Designing an antibody against a CDC48 N-terminal subdomain-containing protein

The binder covers two neighbouring patches on its target, a CDC48 N-terminal subdomain-containing protein. The antibody's heavy chain (HC) meets a short helix and strands, where charged side chains border hydrophobic ones and exposed backbone. Its light chain (LC) lies along a loop and the helix that follows.

Target sequence: MAKKPYKELLGNRIYVNVPKKDESKIIVDENTKEALQREMLKKMSKLKVYDVGDIVKNVKVGDTVLVDPGKLKDAMVIPLSDDKDVLLVSPFDILHVW

Starting antibody Fv: VH: EVQLQQSGPELVKPGASVKMSCKASGYSITAGTMHWVKQKPGQGLEWIGFIKPHRGKAKYNEKFKGKATLTSDKSSSTAYMELSSLTSKDSAVYYCARMNVLGLGLDYWGQGTTLTVSS VL: DVLMTQTPLSLPVSLGDQASISCRSSQSLLDSDGDTNLEWYLQKPGQSPKLLIYKASNRDSGVPDRFSGSGSGTDFTLKISRVEAEDLGVYYCFQTLQEPYTFGGGTKLEIK

This is the structural model for those sequences.
């Protein structure tokens, strides 16, 4: 979609998109709670790969991956531009590609 | 091995300012947001605000606007809170606490910094 | 501001009892993403608070399964199925739906 704001990700590194967050939280009725929560859990378990480092072999840009949740919560947030953040993860923390 | 190490106790006079620190080790300070919480002796918890270290932006509980200033330094992995125009009402234990990048609660806490403002 | 009301203020128990702590919010804590923005913390004597439950019902890593959170909308409950000595202290609920984020007043779990 957009051009990357940098030339190349180096090494054994992967950028994944931050799970969508609603900056303007809106109170919803209880009738839709379970459906919304189920969809959010799916988003947390399916993260899209934004970029891969030059030596990464088994994961490619555009893949959807499951990252170890224990490692994901401590992932660095990298601000790429004014309106784009990504999470930095290691290939070793990827449990599988979907 | 994750630790939030806060600066030591402070004894100060009314009208002064104090700047306390919260050093993160075992994880990157840019992994989530850093929150600050006040607890007066024998009382409950009160949320002060947070800073996003990856962007250097802070948000405040309105009760603490003008009282508290939150900053961070990524290179030293340290968050700071400055409290100004101190009064006896500011005497409390102050905690830093990290909310993770997934927003799943305040999962790491510092040991607290005790501030005593003597009259 | 979202007001968080905890009951009881003090809950005396014997070891091995079941305990139940209530938290009520002045408005629904359910957001548009389907998350209930309610957390539970335990502060043991002389210690910092520790996260127990996030999103109303999910235990943080390492929290024993005798702790369970439930509730929806404005009414929330933390249950401890078999109280142990290490569970004693003050329990706080906390909402992160709307700034300023607010804690409940606390519930002291103590021995009869």
């Amino acid at each position: 979609m957009a051009k990357k704001p940098y030339k190349e990700l180096l090494g054994n590194r992967i950028y994944v998109n931050v799970p969508k967050k609603d900056e303007s939280k809106i109170i919803v009725d209880e009738n839709t709670k379970e459906a919304l929560q189920r969809e959010m859990l799916k988003k947390m378990s399916k993260l899209k790969v934004y970029d891969v480092g030059d030596i990464v072999k088994n994961v490619k840009v555009g893949d959807t991956v499951l990252v170890d949740p224990g490692k994901l919560k401590d992932a660095m947030v990298i601000p790429l531009s004014d309106d784009k953040d990504v999470l930095l993860v290691s290939p070793f923390d990827i449990l599988h590609v979907w | 091995e994750v630790q939030l190490q806060q600066s030591g106790p402070e004894l100060v006079k009314p009208g002064a300012s104090v700047k306390m620190s919260c050093k993160a080790s075992g994880y990157s300070i840019t992994a989530g947001t850093m929150h600050w919480v006040k607890q007066k002796p024998g009382q409950g918890l009160e949320w002060i605000g947070f800073i996003k270290p990856h962007r250097g932006k802070a948000k405040y509980n309105e009760k603490f606007k003008g009282k508290a200033t939150l900053t961070s330094d990524k290179s030293s992995s340290t968050a700071y809170m400055e409290l100004s125009s101190l009064t006896s009402k500011d005497s409390a234990v102050y905690y830093c606490a990290r909310m993770n990048v997934l927003g799943l609660g305040l999962d790491y806490w510092g040991q607290g910094t005790t501030l005593t403002v003597s009259s | 501001d979202v007001l968080m009301t905890q009951t009881p203020l003090s809950l005396p128990v014997s070891l091995g009892d079941q305990a139940s702590i209530s938290c009520r919010s002045s408005q629904s804590l359910l957001d548009s993403d389907g998350d209930t923005n309610l957390e539970w913390y335990l502060q043991k004597p002389g210690q910092s608070p520790k996260l127990l439950i996030y999103k109303a019902s999910n235990r943080d890593s390492g929290v024993p399964d005798r702790f369970s959170g439930s509730g929806s909308g404005t009414d929330f409950t933390l249950k401890i199925s078999r109280v142990e000595a290490e569970d004693l202290g003050v329990y706080y609920c906390f909402q992160t739906l709307q700034e300023p984020y607010t804690f409940g007043g606390g519930t002291k779990l103590e021995i009869k």

All structures and outcomes here are computed, and none is measured in an experiment. Each round mutates the parent sequence, meaning the best design so far. Binder residues carry HC or LC and are numbered sequentially along each chain, rather than by an antibody scheme; unprefixed residues are the target's.

HC Thr30, in CDR-H1, shares a backbone hydrogen bond with Val77. Does mutating it to Asp undermine what the parent sequence does well? Yes, predicted binding is weaker. The variant has no reliable pose. Asp could make the same backbone bond, so its charge or the loss of threonine's branched shape may be responsible.

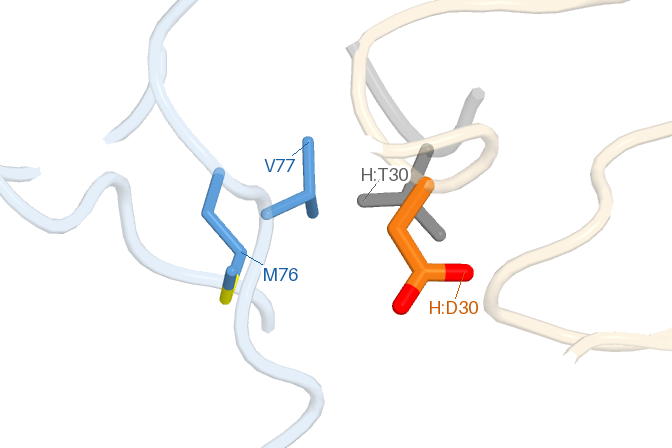
HC Thr30 (gray) to Asp (orange), with target Met76 and Val77 in blue. Here and below, any dashes link polar atoms that lie close in one sampled model; the discussion ignores those that don't recur across predictions.

HC Ala31 in CDR-H1 rests against Asp74, and HC Val101 in CDR-H3 against Lys73. Could HC Ala31 to Ser with HC Val101 to Pro weaken the interaction? Unlikely; the pair is predicted to strengthen it, and both mutations enter the parent sequence. HC Ser31 adds hydrogen bonds to the backbone of Lys73, Asp74 and Ala75, while HC Pro101 touches Lys73, Val77 and Leu87. A small hydroxyl plausibly suits the exposed backbone, and proline may stiffen its loop, but their contributions cannot be separated.

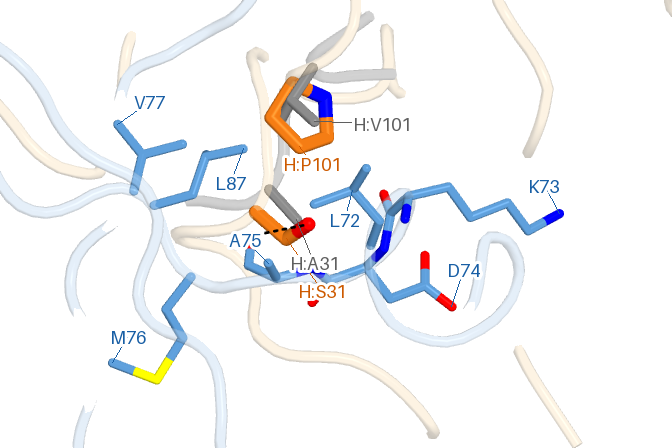
HC Ala31 to Ser and HC Val101 to Pro, near target Lys73, Asp74, Val77 and Leu87.

HC Ser31 now holds that backbone, while HC Gly103 has no lasting target contact. Is HC Ser31 to Thr with HC Gly103 to Gln good or bad for binding? Very bad, by prediction. No dependable complex emerges. The extra methyl may crowd a tight site, or CDR-H3 may need glycine's flexibility.

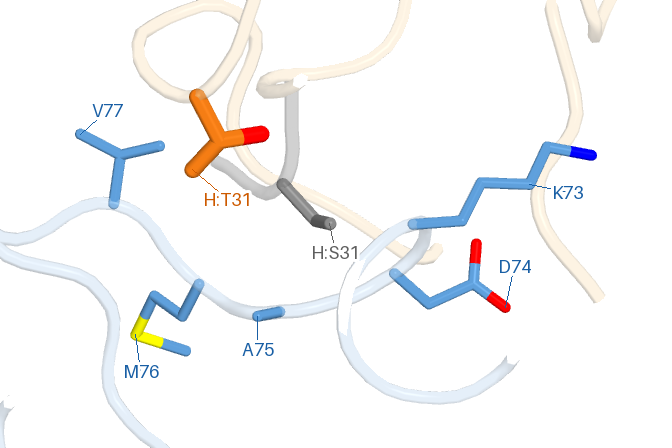
HC Ser31 to Thr, beside target Lys73, Asp74 and Ala75.

HC Asn100 grazes Lys73, and LC Lys55 in CDR-L2 leans on Met40. What would you expect from HC Asn100 to Asp with LC Lys55 to Arg? Expect much weaker binding, probably. The binder's placement becomes uncertain. Both mutations look mild, and the old contacts do not explain the loss.

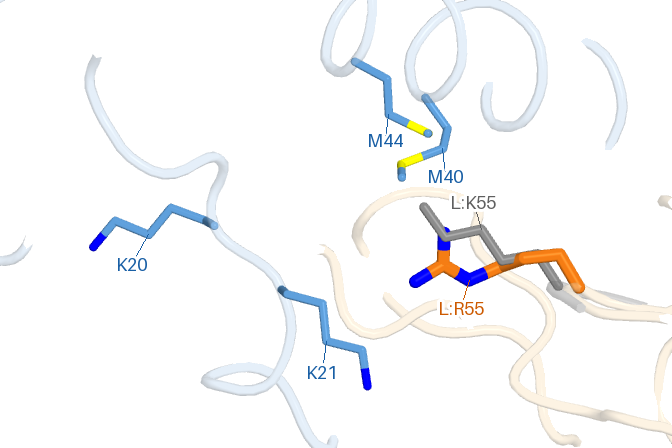
LC Lys55 to Arg, near target Lys20, Met40 and Met44.

HC Tyr27 brushes Asp74, and LC Asp33 in CDR-L1 has a backbone hydrogen bond with Lys43. Does HC Tyr27 to Pro with LC Asp33 to Tyr improve binding? No, the modelled binding is worse. No clear pose is found. Proline may distort CDR-H1, or the new aromatic ring may fit poorly among charged target residues.

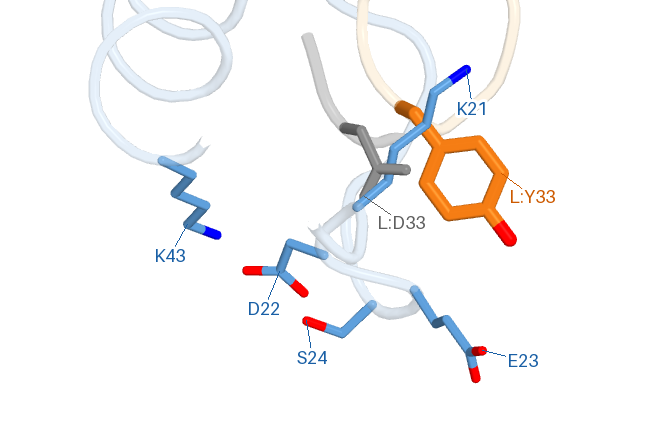
LC Asp33 to Tyr, near target Lys21, Asp22 and Lys43.

HC Arg55 in CDR-H2 touches Pro79, bonds to the backbone of Ser81 and Lys84, and forms a salt bridge with Asp85. HC Arg98 in CDR-H3 pairs with Asp74. Would HC Arg55 to Tyr with HC Arg98 to Thr bind less well than the parent sequence? Yes, far less well in the prediction. The variant lacks a convincing pose, probably because neither replacement offers a positive charge to the target's aspartates.

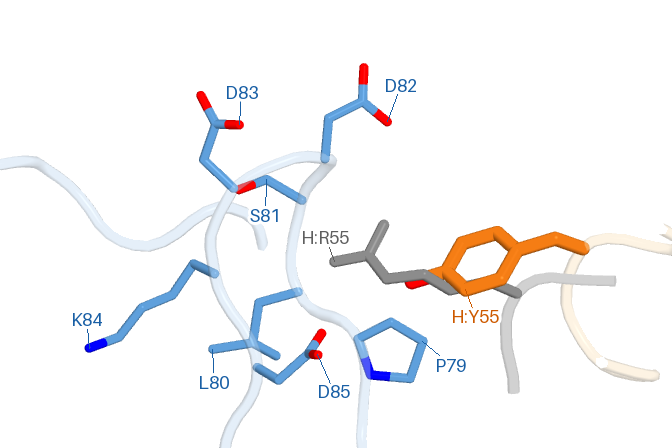
HC Arg55 to Tyr, beside target Pro79, Ser81, Lys84 and Asp85.

HC Gly32 just reaches Val77, and HC Leu102 nestles against Pro19 and Leu72. Does HC Gly32 to Tyr with HC Leu102 to Arg undermine the parent sequence? Yes, predicted binding falls sharply. No trustworthy arrangement remains. Arginine may bring charge into a hydrophobic spot, and tyrosine may lack room where glycine sits.

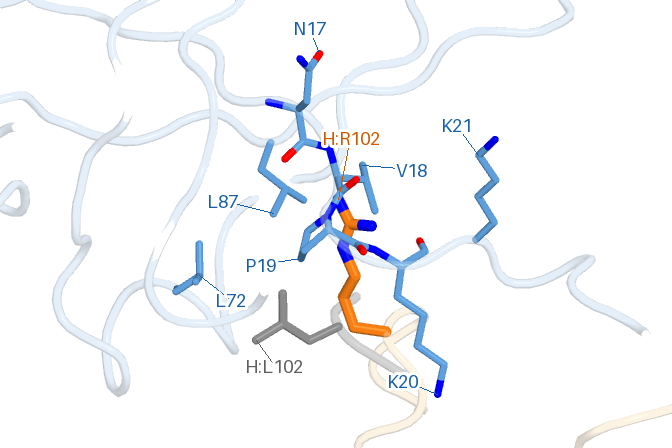
HC Leu102 to Arg, near target Pro19, Leu72 and Leu87.

HC Ser31 bonds to the backbone around Asp74, and HC Leu104 in CDR-H3 contacts Met44. Could HC Ser31 to Gly with HC Leu104 to Met weaken the interaction? Yes, it is expected to weaken it greatly. The new contacts cannot be assigned. Losing the hydroxyl is a plausible cause, though the more flexible methionine may contribute.

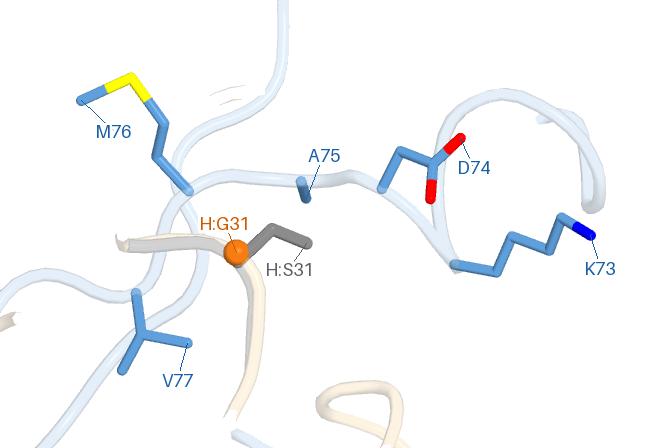
HC Ser31 to Gly, beside target Lys73, Asp74 and Ala75.

HC Arg55 pairs with Asp85, and HC Leu102 sits against Pro19 and Leu72. Good or bad for binding: mutating both to Gln? Bad, by a wide computed margin. The model settles on no pose. Glutamine can form hydrogen bonds, but probably replaces neither arginine's charge nor leucine's hydrophobic packing.

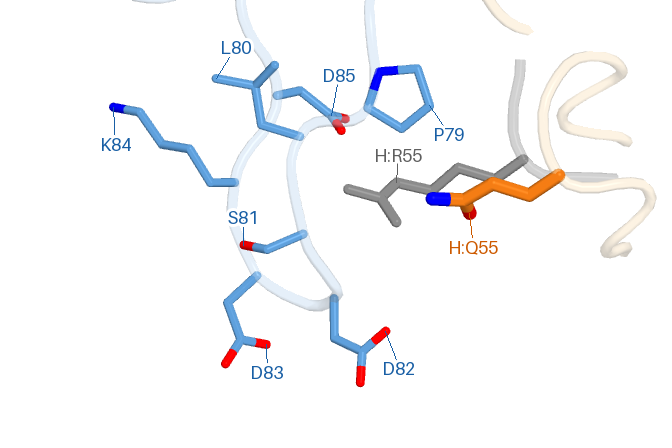
HC Arg55 to Gln, beside target Pro79, Ser81 and Asp85.

HC Ser31 fits against Asp74 and the adjoining backbone, while LC Asp31 skims Lys25. What would you expect from HC Ser31 to Gln with LC Asp31 to Glu? Expect far weaker binding. The complex is left poorly defined. Both side chains lengthen, and glutamine may overshoot the backbone that serine reaches, although the LC mutation could also matter.

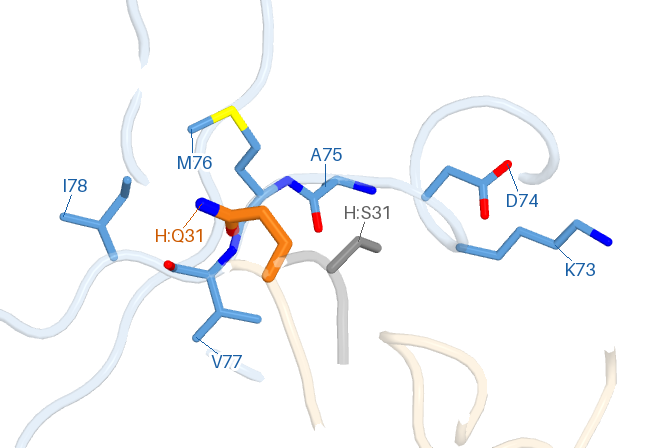
HC Ser31 to Gln, along target Lys73 through Ile78.

LC Ser32 in CDR-L1 makes only glancing contact with Lys25. Does LC Ser32 to Gln make the antibody bind better? No, predicted binding stays about the same, and the parent sequence is unchanged. Glutamine lies against Lys25 and Ile26, but this added packing apparently brings little.

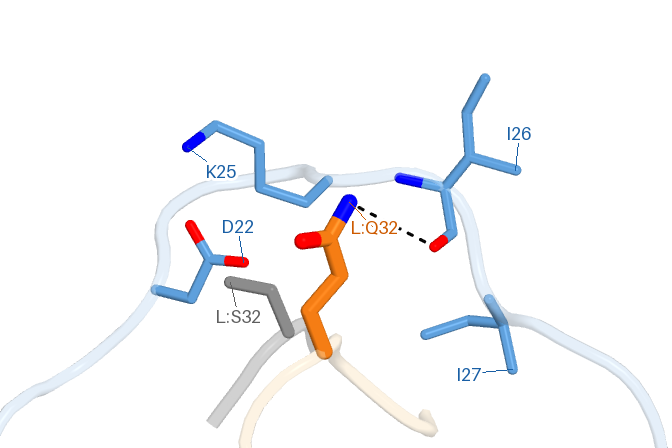
LC Ser32 to Gln, near target Lys25, Ile26 and Ile27.

HC His54 in CDR-H2 covers Val77 and Pro79 and hydrogen-bonds to Asp85. Would the HC His54 to Tyr variant bind less well than the parent sequence? No, it is predicted to bind better, and the mutation is kept. Tyrosine retains both hydrophobic contacts, though the Asp85 bond goes and HC Pro101 loses touch with Val77. The contacts alone do not explain the gain; perhaps the larger ring covers this nonpolar patch better.

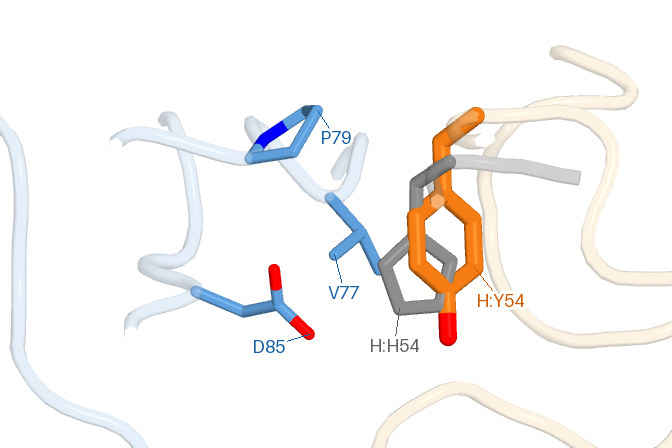
HC His54 to Tyr, with target Val77, Pro79 and Asp85.

HC Tyr108 in CDR-H3 touches and hydrogen-bonds to Asp74, while LC Ser57 in CDR-L2 scarcely meets Gln37. Does HC Tyr108 to His with LC Ser57 to Arg undermine the parent sequence? Yes, computed binding weakens. LC Arg57 reaches Leu36 and HC Asp107 gains a salt bridge with Lys73, but HC His108 holds no stable contact and HC Arg98 loses its bond to the Lys73 backbone. The lost hydrogen bonds may outweigh the gains.

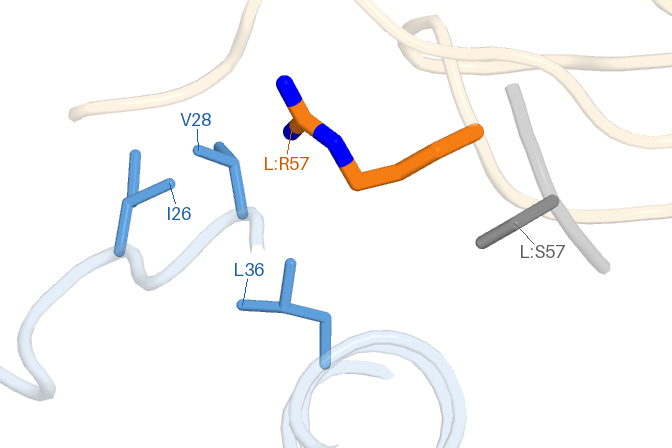
LC Ser57 to Arg, near target Ile26, Val28 and Leu36.

HC Ser31 bonds to the backbone of Asp74 and Ala75, and LC Asp33 contacts Lys21 and Lys43. Could HC Ser31 to Met with LC Asp33 to Glu weaken the interaction? Yes, the predicted loss is large. The binder cannot be placed reliably. Methionine is bulky and lacks a hydroxyl, which fits the idea of a cramped site, but the longer glutamate may share the blame.

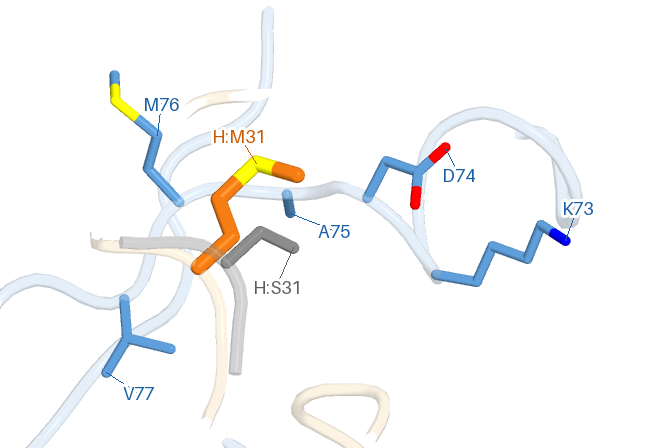
HC Ser31 to Met, beside target Asp74, Ala75 and Met76.

HC Leu104 rests on Met44, and LC Ser32 now has no persistent contact. Good or bad for binding: HC Leu104 to Glu with LC Ser32 to Gln? Very good, by prediction, and both are kept. The pose shifts, and LC Gln32 lies against Lys25 and Ile26 while hydrogen-bonding to the backbone of Ser24 and Ile26. HC Glu104 only grazes Lys73, though its charge may suit that neighbourhood. Since LC Gln32 alone makes little difference in an earlier parent sequence, the gain may come from HC Glu104 or from the mutations acting together in the shifted pose.

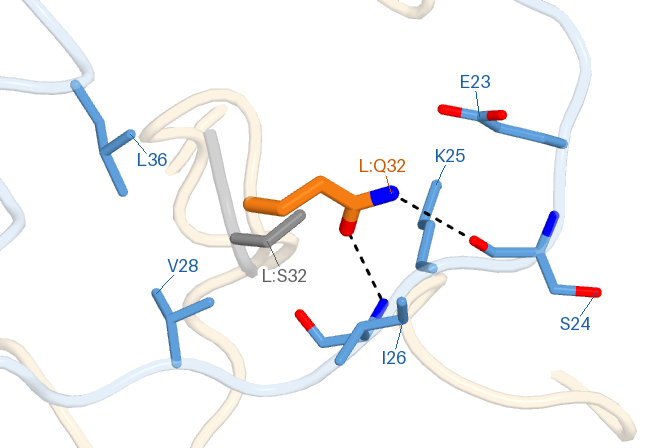
LC Ser32 to Gln, beside target Ser24, Lys25 and Ile26.

The best design overall combines HC Ala31 to Ser, HC His54 to Tyr, HC Val101 to Pro, HC Leu104 to Glu and LC Ser32 to Gln. Its interface is modelled with confidence, and it is predicted to bind far better than the starting antibody.

Final sequence: VH: EVQLQQSGPELVKPGASVKMSCKASGYSITSGTMHWVKQKPGQGLEWIGFIKPYRGKAKYNEKFKGKATLTSDKSSSTAYMELSSLTSKDSAVYYCARMNPLGEGLDYWGQGTTLTVSS VL: DVLMTQTPLSLPVSLGDQASISCRSSQSLLDQDGDTNLEWYLQKPGQSPKLLIYKASNRDSGVPDRFSGSGSGTDFTLKISRVEAEDLGVYYCFQTLQEPYTFGGGTKLEIK

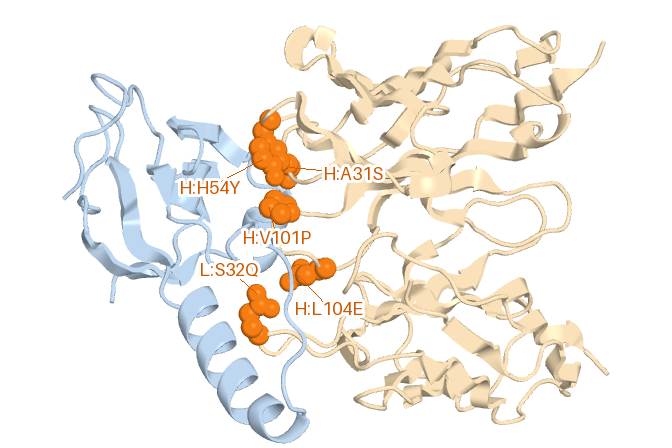
The final complex, with the target pale blue, the binder pale orange and the mutated side chains as orange spheres.

The predictions favor a binder that hydrogen-bonds to this target's exposed backbone, with a small hydroxyl at HC position 31 for Lys73 through Ala75 and, alongside HC Glu104, a glutamine at LC position 32 for Ser24 and Ile26. They favor keeping HC Arg55 and HC Arg98 opposite Asp85 and Asp74, with HC Tyr108 also bonding to Asp74. The nonpolar surface around Leu72, Val77 and Leu87 suits the aromatic HC Tyr54, the compact HC Pro101 and the hydrophobic HC Leu102.

They disfavor Asp at HC position 30, as well as variants that replace HC Ser31, remove those arginines or put a polar side chain at HC position 102. Apart from the first, these warnings rest on paired mutations, so each residue's share remains an inference.